Interviewer: The target is a putative phage protein from Escherichia coli: MRIEKAKAQLRIMLAGPAASYMTHSPAIKKVLDELEDKDKRIVELTDALMQMINAYKITIRSGYERITECGGDCDSPEKMISENSDIRMAEAVLKAESKSE

The starting nanobody, numbered sequentially like the target, is: QVQLQESGGGLVQAGESLRLSCAASGGTSSLFSMGWFRQAPGKEREFVASILWRTGTTYAMDFVKGRFTISRDNSKNTLYLQMNSLKPEDTAVYYCAANTGNYVGVLPSEFDYWGQGTQVTVSS

Predicted complex (target, then binder):
Amino acid sequence: MRIEKAKAQLRIMLAGPAASYMTHSPAIKKVLDELEDKDKRIVELTDALMQMINAYKITIRSGYERITECGGDCDSPEKMISENSDIRMAEAVLKAESKSE
Amino acid sequence: QVQLQESGGGLVQAGESLRLSCAASGGTSSLFSMGWFRQAPGKEREFVASILWRTGTTYAMDFVKGRFTISRDNSKNTLYLQMNSLKPEDTAVYYCAANTGNYVGVLPSEFDYWGQGTQVTVSS
């Protein structure tokens, strides 16, 4: 069972007529609320990471354009990005998060 | 294979709005990011905005911030670009692009799949 489906089923149970008779309902609700807070924090972190990755890529492209306009020689933005281990690692983290569902 | 089909382009007056759509079909469960690019006559293809497909996190260039909004509808596998306060300089062919690899995506080379493009013409 996928985690989102399991969370939805537990929320339905907690909203139902029998929830007040179940000993563990307060504990289940607290865990669900904490999971929701953590999901929100993950979204905030992935947004910040995406912004930093993209700003860095734009800076790489702008630097390339400036150098080549002055007659300089440098690696293409594509090569610099594909070989940058920091960008590769950061994108891998974002890819892994998109698959966690 | 992901297939992309844009719609919603046309001729409008400066200050008006358009909403572009891009329907994705095929292996859409593997989508990582999607984006919009534009190409004016005689210019290189220019990045406009992108979105991480699962989370909906967006990135847009400064020249369109406040005027263009990228969004998506996962239930319809459709990407949108809401374009407000259009200027003649926004005249271009607008392309939808998708990436199923590892790239967050702001360069054309980072996108694996492309639509055919839809013409947007803004007259003064």

Designer: However plausible they seem, all the structures and binding effects here are computed, not measured.

Interviewer: The first design puts phenylalanine in place of the binder's Ser50, a CDR2 residue that only grazes target Met50 and Asn54. Is the prediction better, worse or a tie?

Designer: Worse. No reliable pose emerges. There may be too little room for a ring where serine sits.

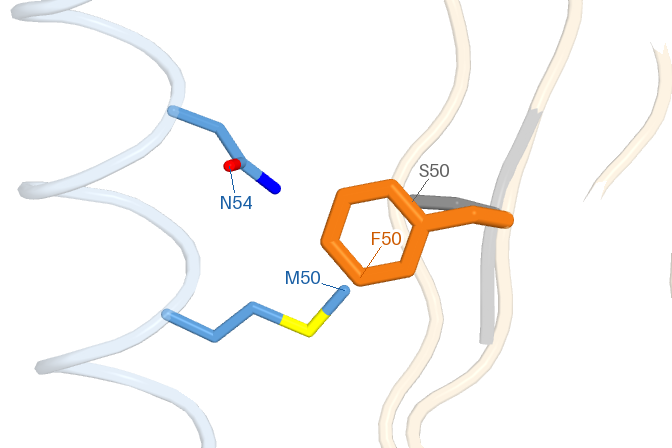
Phenylalanine in place of Ser50, overlaid on the reference pose near target Met50 and Asn54, with the old side chain gray, the new one orange and target residues blue. Each close-up shows one of several predicted models, with close polar atoms joined by dashes; the text follows the consensus of the predictions, so the two can differ.

Interviewer: Take proline in place of Arg54, and tyrosine in place of both Thr57 and Glu110. In CDR2, Arg54 hydrogen-bonds to the target's Ser98 backbone and Thr57 rests against target Asp47 and Met50. In CDR3, Glu110 forms a salt bridge with target Lys57. Good or bad for predicted binding?

Designer: Bad, and the binder's placement becomes uncertain. Losing the hydrogen bond or the salt bridge could account for it.

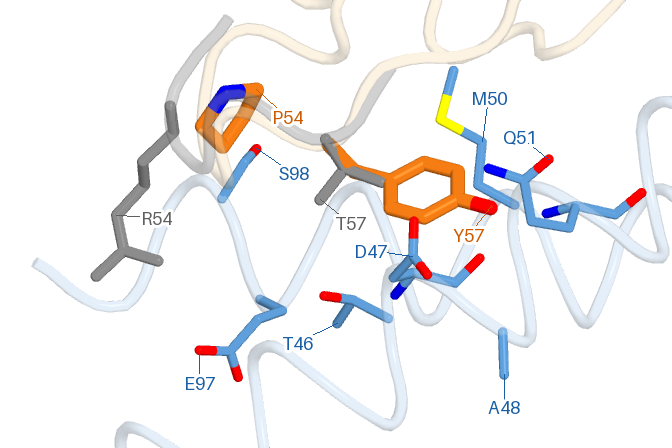
Proline in place of Arg54 and tyrosine in place of Thr57, overlaid on the reference pose near target Asp47, Met50 and Ser98.

Interviewer: Consider tryptophan in place of Phe32, asparagine in place of Tyr103 and histidine in place of Glu110. Phe32, in CDR1, lies against target Leu94 and Lys95, and Tyr103, in CDR3, against target Arg88. Is this predicted to bind more tightly than the reference, our best design so far?

Designer: No, predicted binding is weaker, without a clear pose. Glu110's charge goes again, but either aromatic replacement could also be responsible.

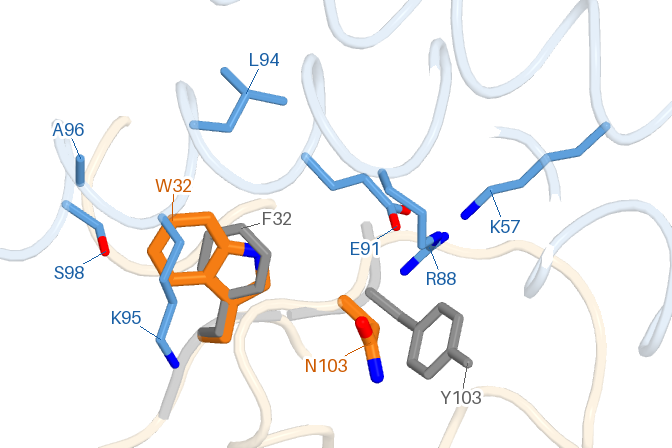
Tryptophan in place of Phe32 and asparagine in place of Tyr103, overlaid on the reference pose near target Arg88, Leu94 and Lys95.

Interviewer: Leu52, in CDR2, nestles against target Met50 and Leu94. How would the binder fare with isoleucine in its place?

Designer: Likely worse than the reference, with no dependable pose. Isoleucine is similarly hydrophobic but branches closer to the backbone, so shape may be the problem.

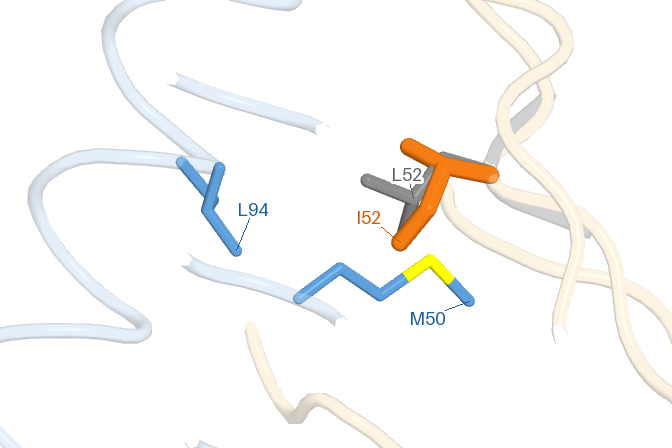
Isoleucine in place of Leu52, overlaid on the reference pose near target Met50 and Leu94.

Interviewer: Elsewhere in CDR2, take histidine in place of both Thr55 and Thr58, and phenylalanine in place of Tyr59. Thr55 brushes target Thr46, Thr58's backbone hydrogen-bonds to target Gln51, and Tyr59 leans on target Gln51 and Asn54. Would the binder lose grip?

Designer: Yes, its grip is predicted to loosen, and its position is unresolved. The bulkier histidines or the missing tyrosine hydroxyl could be responsible.

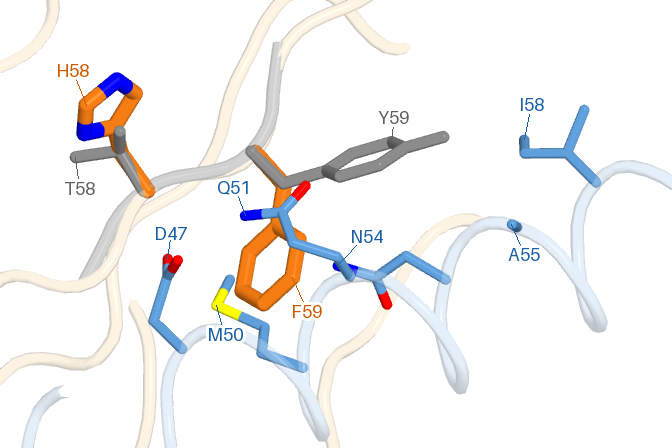
Phenylalanine in place of Tyr59 and histidine in place of Thr58, overlaid on the reference pose near target Gln51, Asn54 and Ala55.

Interviewer: What about phenylalanine in place of Leu52, the neighbor of target Met50 and Leu94: better, worse or a tie?

Designer: A predicted tie, so the reference stays. The ring keeps target Met50 but leaves Leu94. Hydrogen bonds to target Ser98 and Lys95 disappear, while binder Asn102 settles against Lys95 and Val104's backbone bonds to target Lys57. Those changes may roughly cancel.

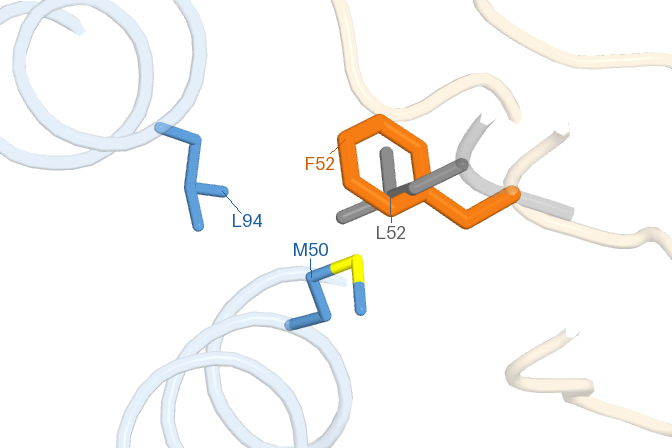
Phenylalanine in place of Leu52, with target Met50 and Leu94.

Interviewer: Now lysine in place of Leu52, histidine in place of Tyr59 and proline in place of Leu107, a CDR3 residue touching target Pro77 and Ile81. Good or bad?

Designer: Bad for predicted binding, and no convincing complex forms. Lysine brings charge to a hydrophobic patch and proline constrains the loop. Either might hurt, as might the histidine.

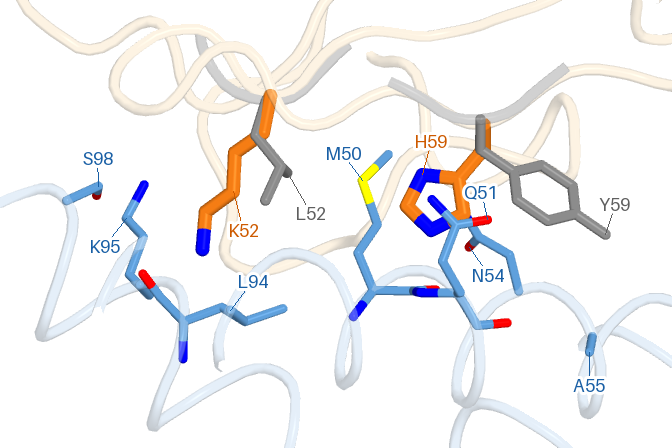
Histidine in place of Tyr59 and lysine in place of Leu52, overlaid on the reference pose near target Met50, Asn54 and Leu94.

Interviewer: Within CDR3, take serine in place of Asn102, methionine in place of Val104 and arginine in place of Glu110. Asn102 skims target Glu91 and Lys95, while Val104 fits against target Met50, Ile53 and Glu91. Is tighter binding expected?

Designer: No, it is expected to be weaker, and the pose is uncertain. Arginine might repel target Lys57, Glu110's partner, and methionine may be too long for valine's niche.

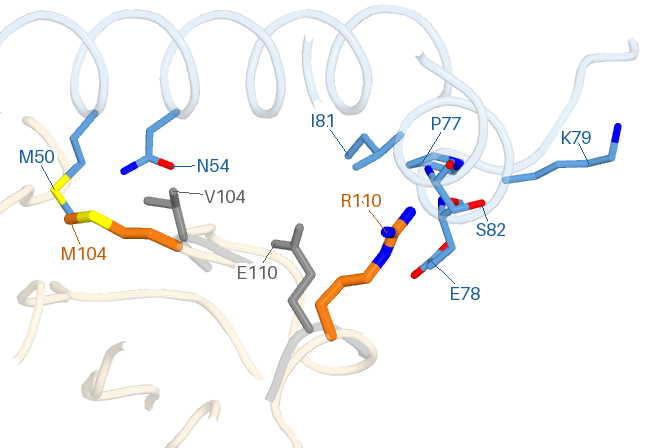
Methionine in place of Val104 and arginine in place of Glu110, overlaid on the reference pose near target Met50, Asn54 and Glu78.

Interviewer: Suppose tryptophan goes in place of Tyr59, and aspartate in place of both Ser109 and Glu110. Ser109, in CDR3, hydrogen-bonds to target Glu78. How would that fare?

Designer: Likely worse than the reference, with no trustworthy pose. Aspartate at 109 would face a like charge, and at 110 it may fall short of target Lys57. The larger ring is also a suspect.

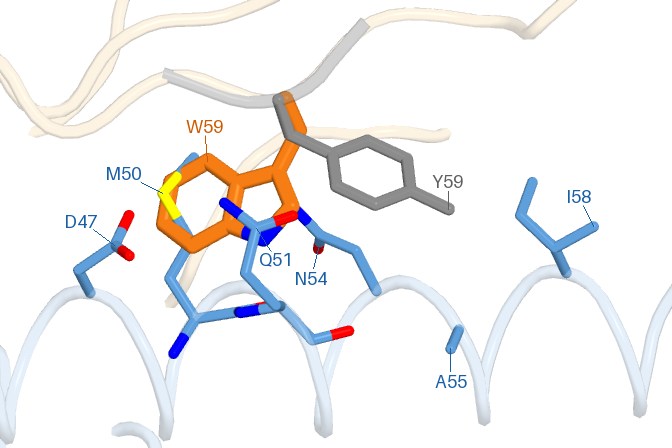
Tryptophan in place of Tyr59, overlaid on the reference pose near target Gln51, Asn54 and Ile58.

Interviewer: With leucine in place of Thr57, which touches target Asp47 and Met50, would the binder lose grip?

Designer: No, its grip is predicted to tighten, and this becomes the reference. Leucine lies against target Thr46 and Asp47, although binder Val104 slips off target Ile53. A longer, flexible hydrophobic side chain probably covers this helix surface better.

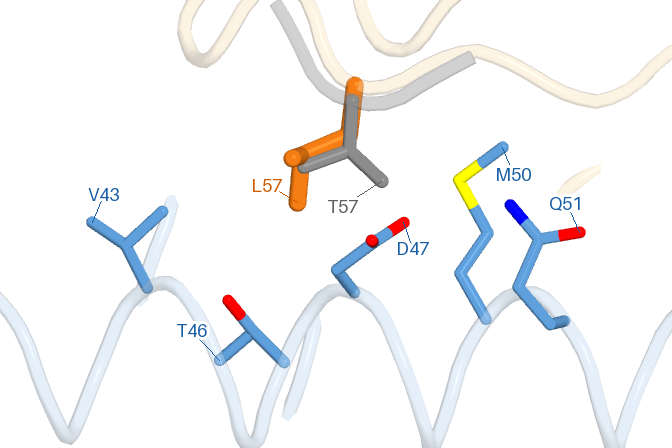
Leucine in place of Thr57, with target Thr46, Asp47 and Met50.

Interviewer: On that reference, add serine in place of Leu52, phenylalanine in place of Thr55 and threonine in place of Val104. Leu52 now touches target Met50, Thr55 target Ser98, and Val104 target Met50 and Glu91. Better, worse or a tie?

Designer: Better, by prediction, and all three carry forward. Ser52 keeps target Met50, and Phe55 adds target Thr46. Thr104 reaches target Ile53 and Asn54, its backbone bonds to Lys57, and its hydroxyl bonds to Glu91. Binder Tyr103 meets target Leu94 as Phe32 leaves it. Threonine plausibly suits this partly polar site by adding a hydroxyl to valine's shape, but the credit can't be divided.

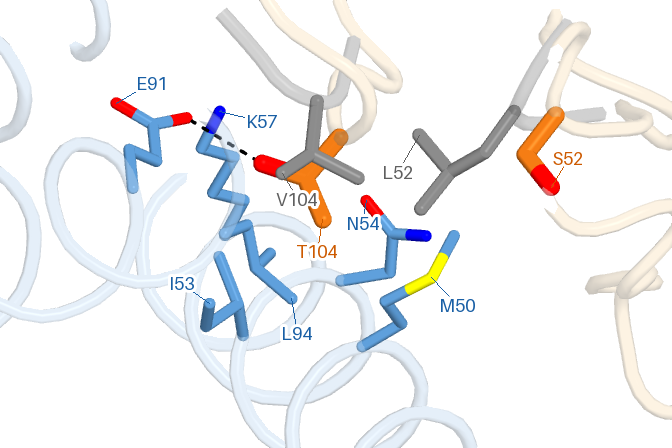
Threonine in place of Val104 and serine in place of Leu52, with target Met50, Ile53, Asn54 and Glu91.

Interviewer: Next comes aspartate in place of both Ser30 and Gly101, and isoleucine in place of Tyr103. Ser30, in CDR1, has no lasting contact. Gly101's backbone, in CDR3, bonds to target Lys95, and Tyr103 touches target Leu94 and hydrogen-bonds to Ser98. Good or bad?

Designer: Good for predicted binding, making this the reference. Asp101 forms a salt bridge with target Lys95, Ile103 tucks against target Met50 and Leu94, and Asp30 makes no steady contact. Binder Phe32 and Arg54 pick up target Lys99. Charge pairing and hydrophobic fit may both help, though neither is isolated.

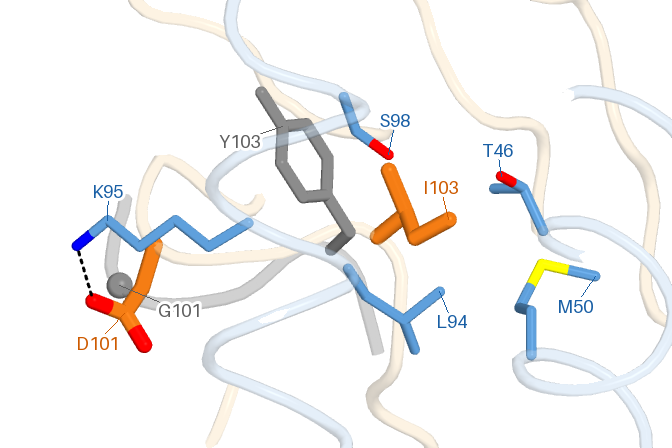
Isoleucine in place of Tyr103 and aspartate in place of Gly101, with target Met50, Leu94 and Lys95.

Interviewer: Consider phenylalanine in place of Tyr59, arginine in place of Asp101 and glycine in place of Asn102. Asp101 has its salt bridge, while Tyr59 and Asn102 now hydrogen-bond to the target backbone at Ala55 and Glu91, respectively. Does this bind more tightly?

Designer: No, predicted binding is far weaker. Phe59 still lies along the target helix but cannot make the hydrogen bond. Arg101 hardly reaches target Lys95, a like charge, and Gly102 only grazes it and Glu91. Losing these polar links together probably explains the drop.

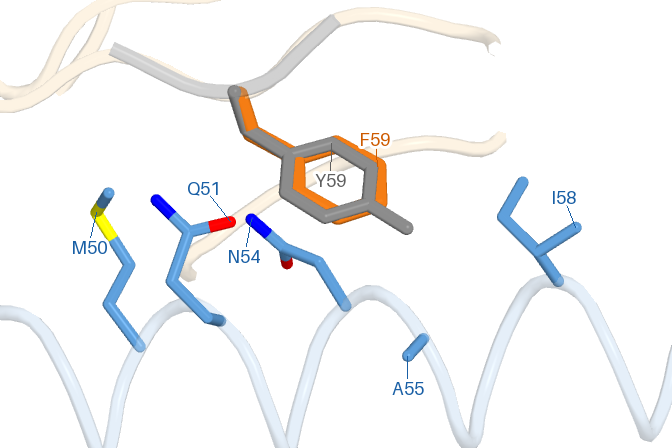
Phenylalanine in place of Tyr59, with target Gln51, Asn54, Ala55 and Ile58.

Interviewer: Take histidine in place of Leu57, glutamate in place of Thr104 and isoleucine in place of Leu107. Leu57 covers target Thr46, Asp47 and Met50, Thr104 bonds to target Glu91, and Leu107 sits among target Arg61, Pro77, Glu78 and Ile81. How would it fare?

Designer: Likely far worse than the reference, with no credible pose. Glutamate beside target Glu91 suggests repulsion, though replacing either leucine could also spoil the fit.

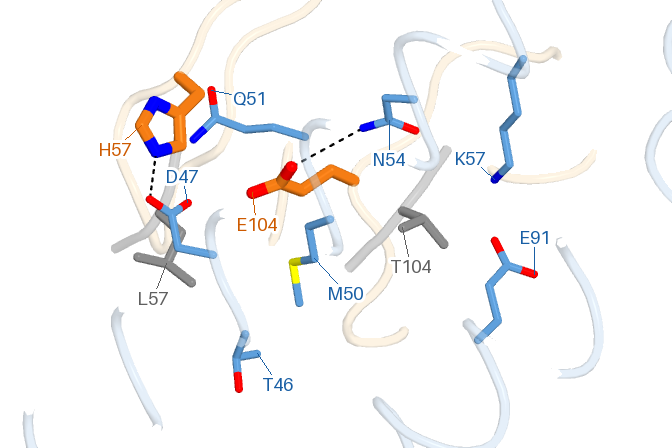
Glutamate in place of Thr104 and histidine in place of Leu57, overlaid on the reference pose near target Asp47, Met50 and Glu91.

Interviewer: Thr58 bonds to target Gln51 through its backbone. With isoleucine in its place, would the binder lose grip?

Designer: Yes, the predicted grip loosens sharply, leaving no settled pose. The contacts don't explain this, since isoleucine has the same backbone. Threonine may help shape CDR2.

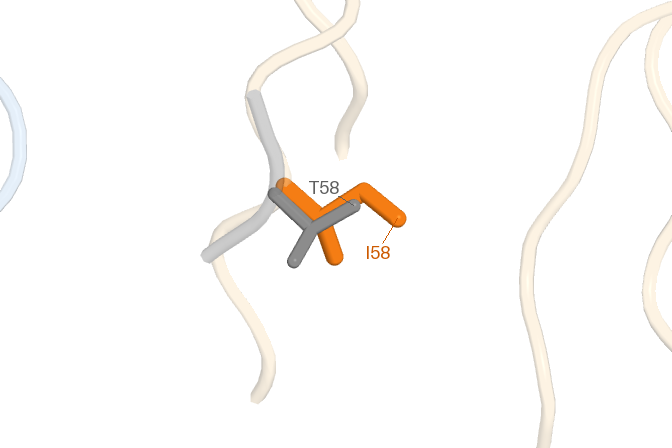
Isoleucine in place of Thr58, overlaid on the reference pose, with no target residue close enough to draw.

Interviewer: And alanine in place of Leu107, which contacts target Arg61, Pro77, Glu78 and Ile81: better, worse or a tie?

Designer: Far worse, by prediction, and the binder finds no reliable placement. Alanine probably leaves empty the space that leucine fills.

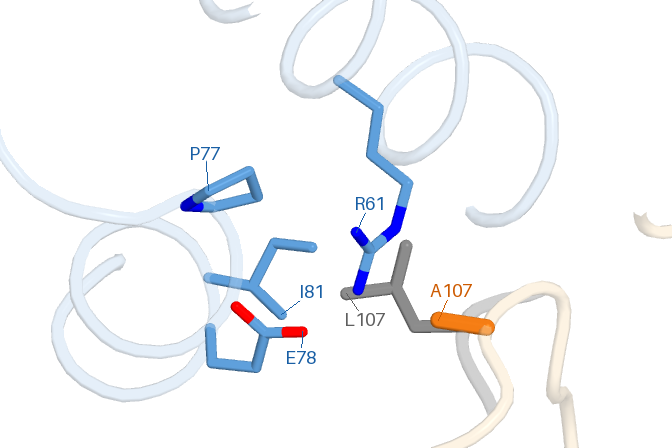
Alanine in place of Leu107, overlaid on the reference pose near target Arg61, Pro77, Glu78 and Ile81.

Interviewer: Which design is best overall?

Designer: The one carrying Asp30, Ser52, Phe55, Leu57, Asp101, Ile103 and Thr104. It is predicted to bind far better than the starting nanobody, with moderate confidence in the interface.

Its sequence is: QVQLQESGGGLVQAGESLRLSCAASGGTSDLFSMGWFRQAPGKEREFVASISWRFGLTYAMDFVKGRFTISRDNSKNTLYLQMNSLKPEDTAVYYCAANTDNITGVLPSEFDYWGQGTQVTVSS

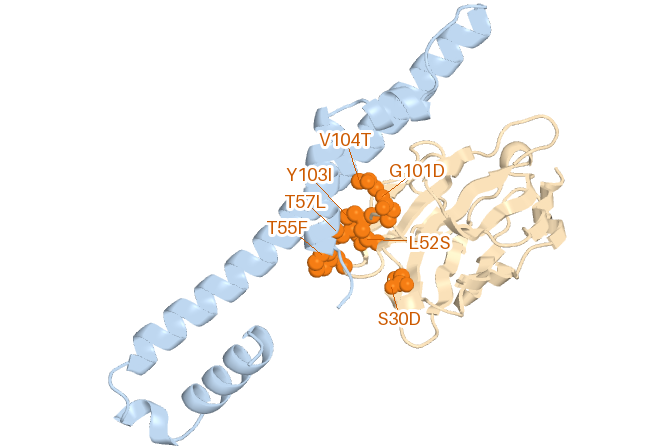
The whole final complex, with the target pale blue, the binder pale orange and side chains that differ from the start as orange spheres.

Interviewer: What does this target want from a binder?

Designer: The predictions favor hydrophobic cover of its helices, mainly from CDR2 and CDR3: leucine at binder position 57 over target Thr46, Asp47 and Met50, and leucine at 107 against target Pro77 and Ile81. Phe55 and Ile103 fit that pattern, though they arrive with other mutations.

The favored polar contacts, also tested only in groups, use acidic side chains at binder positions 101 and 110 for target Lys95 and Lys57, hydroxyls at 59, 104 and 109 for target Ala55, Glu91 and Glu78, and Asn102 for the Glu91 backbone.

Among single mutations, the predictions argue against phenylalanine at binder position 50, isoleucine at 52 or 58, and alanine at 107. More tentatively, they favor avoiding positive charge opposite the target's lysines and negative charge beside its Glu78 and Glu91.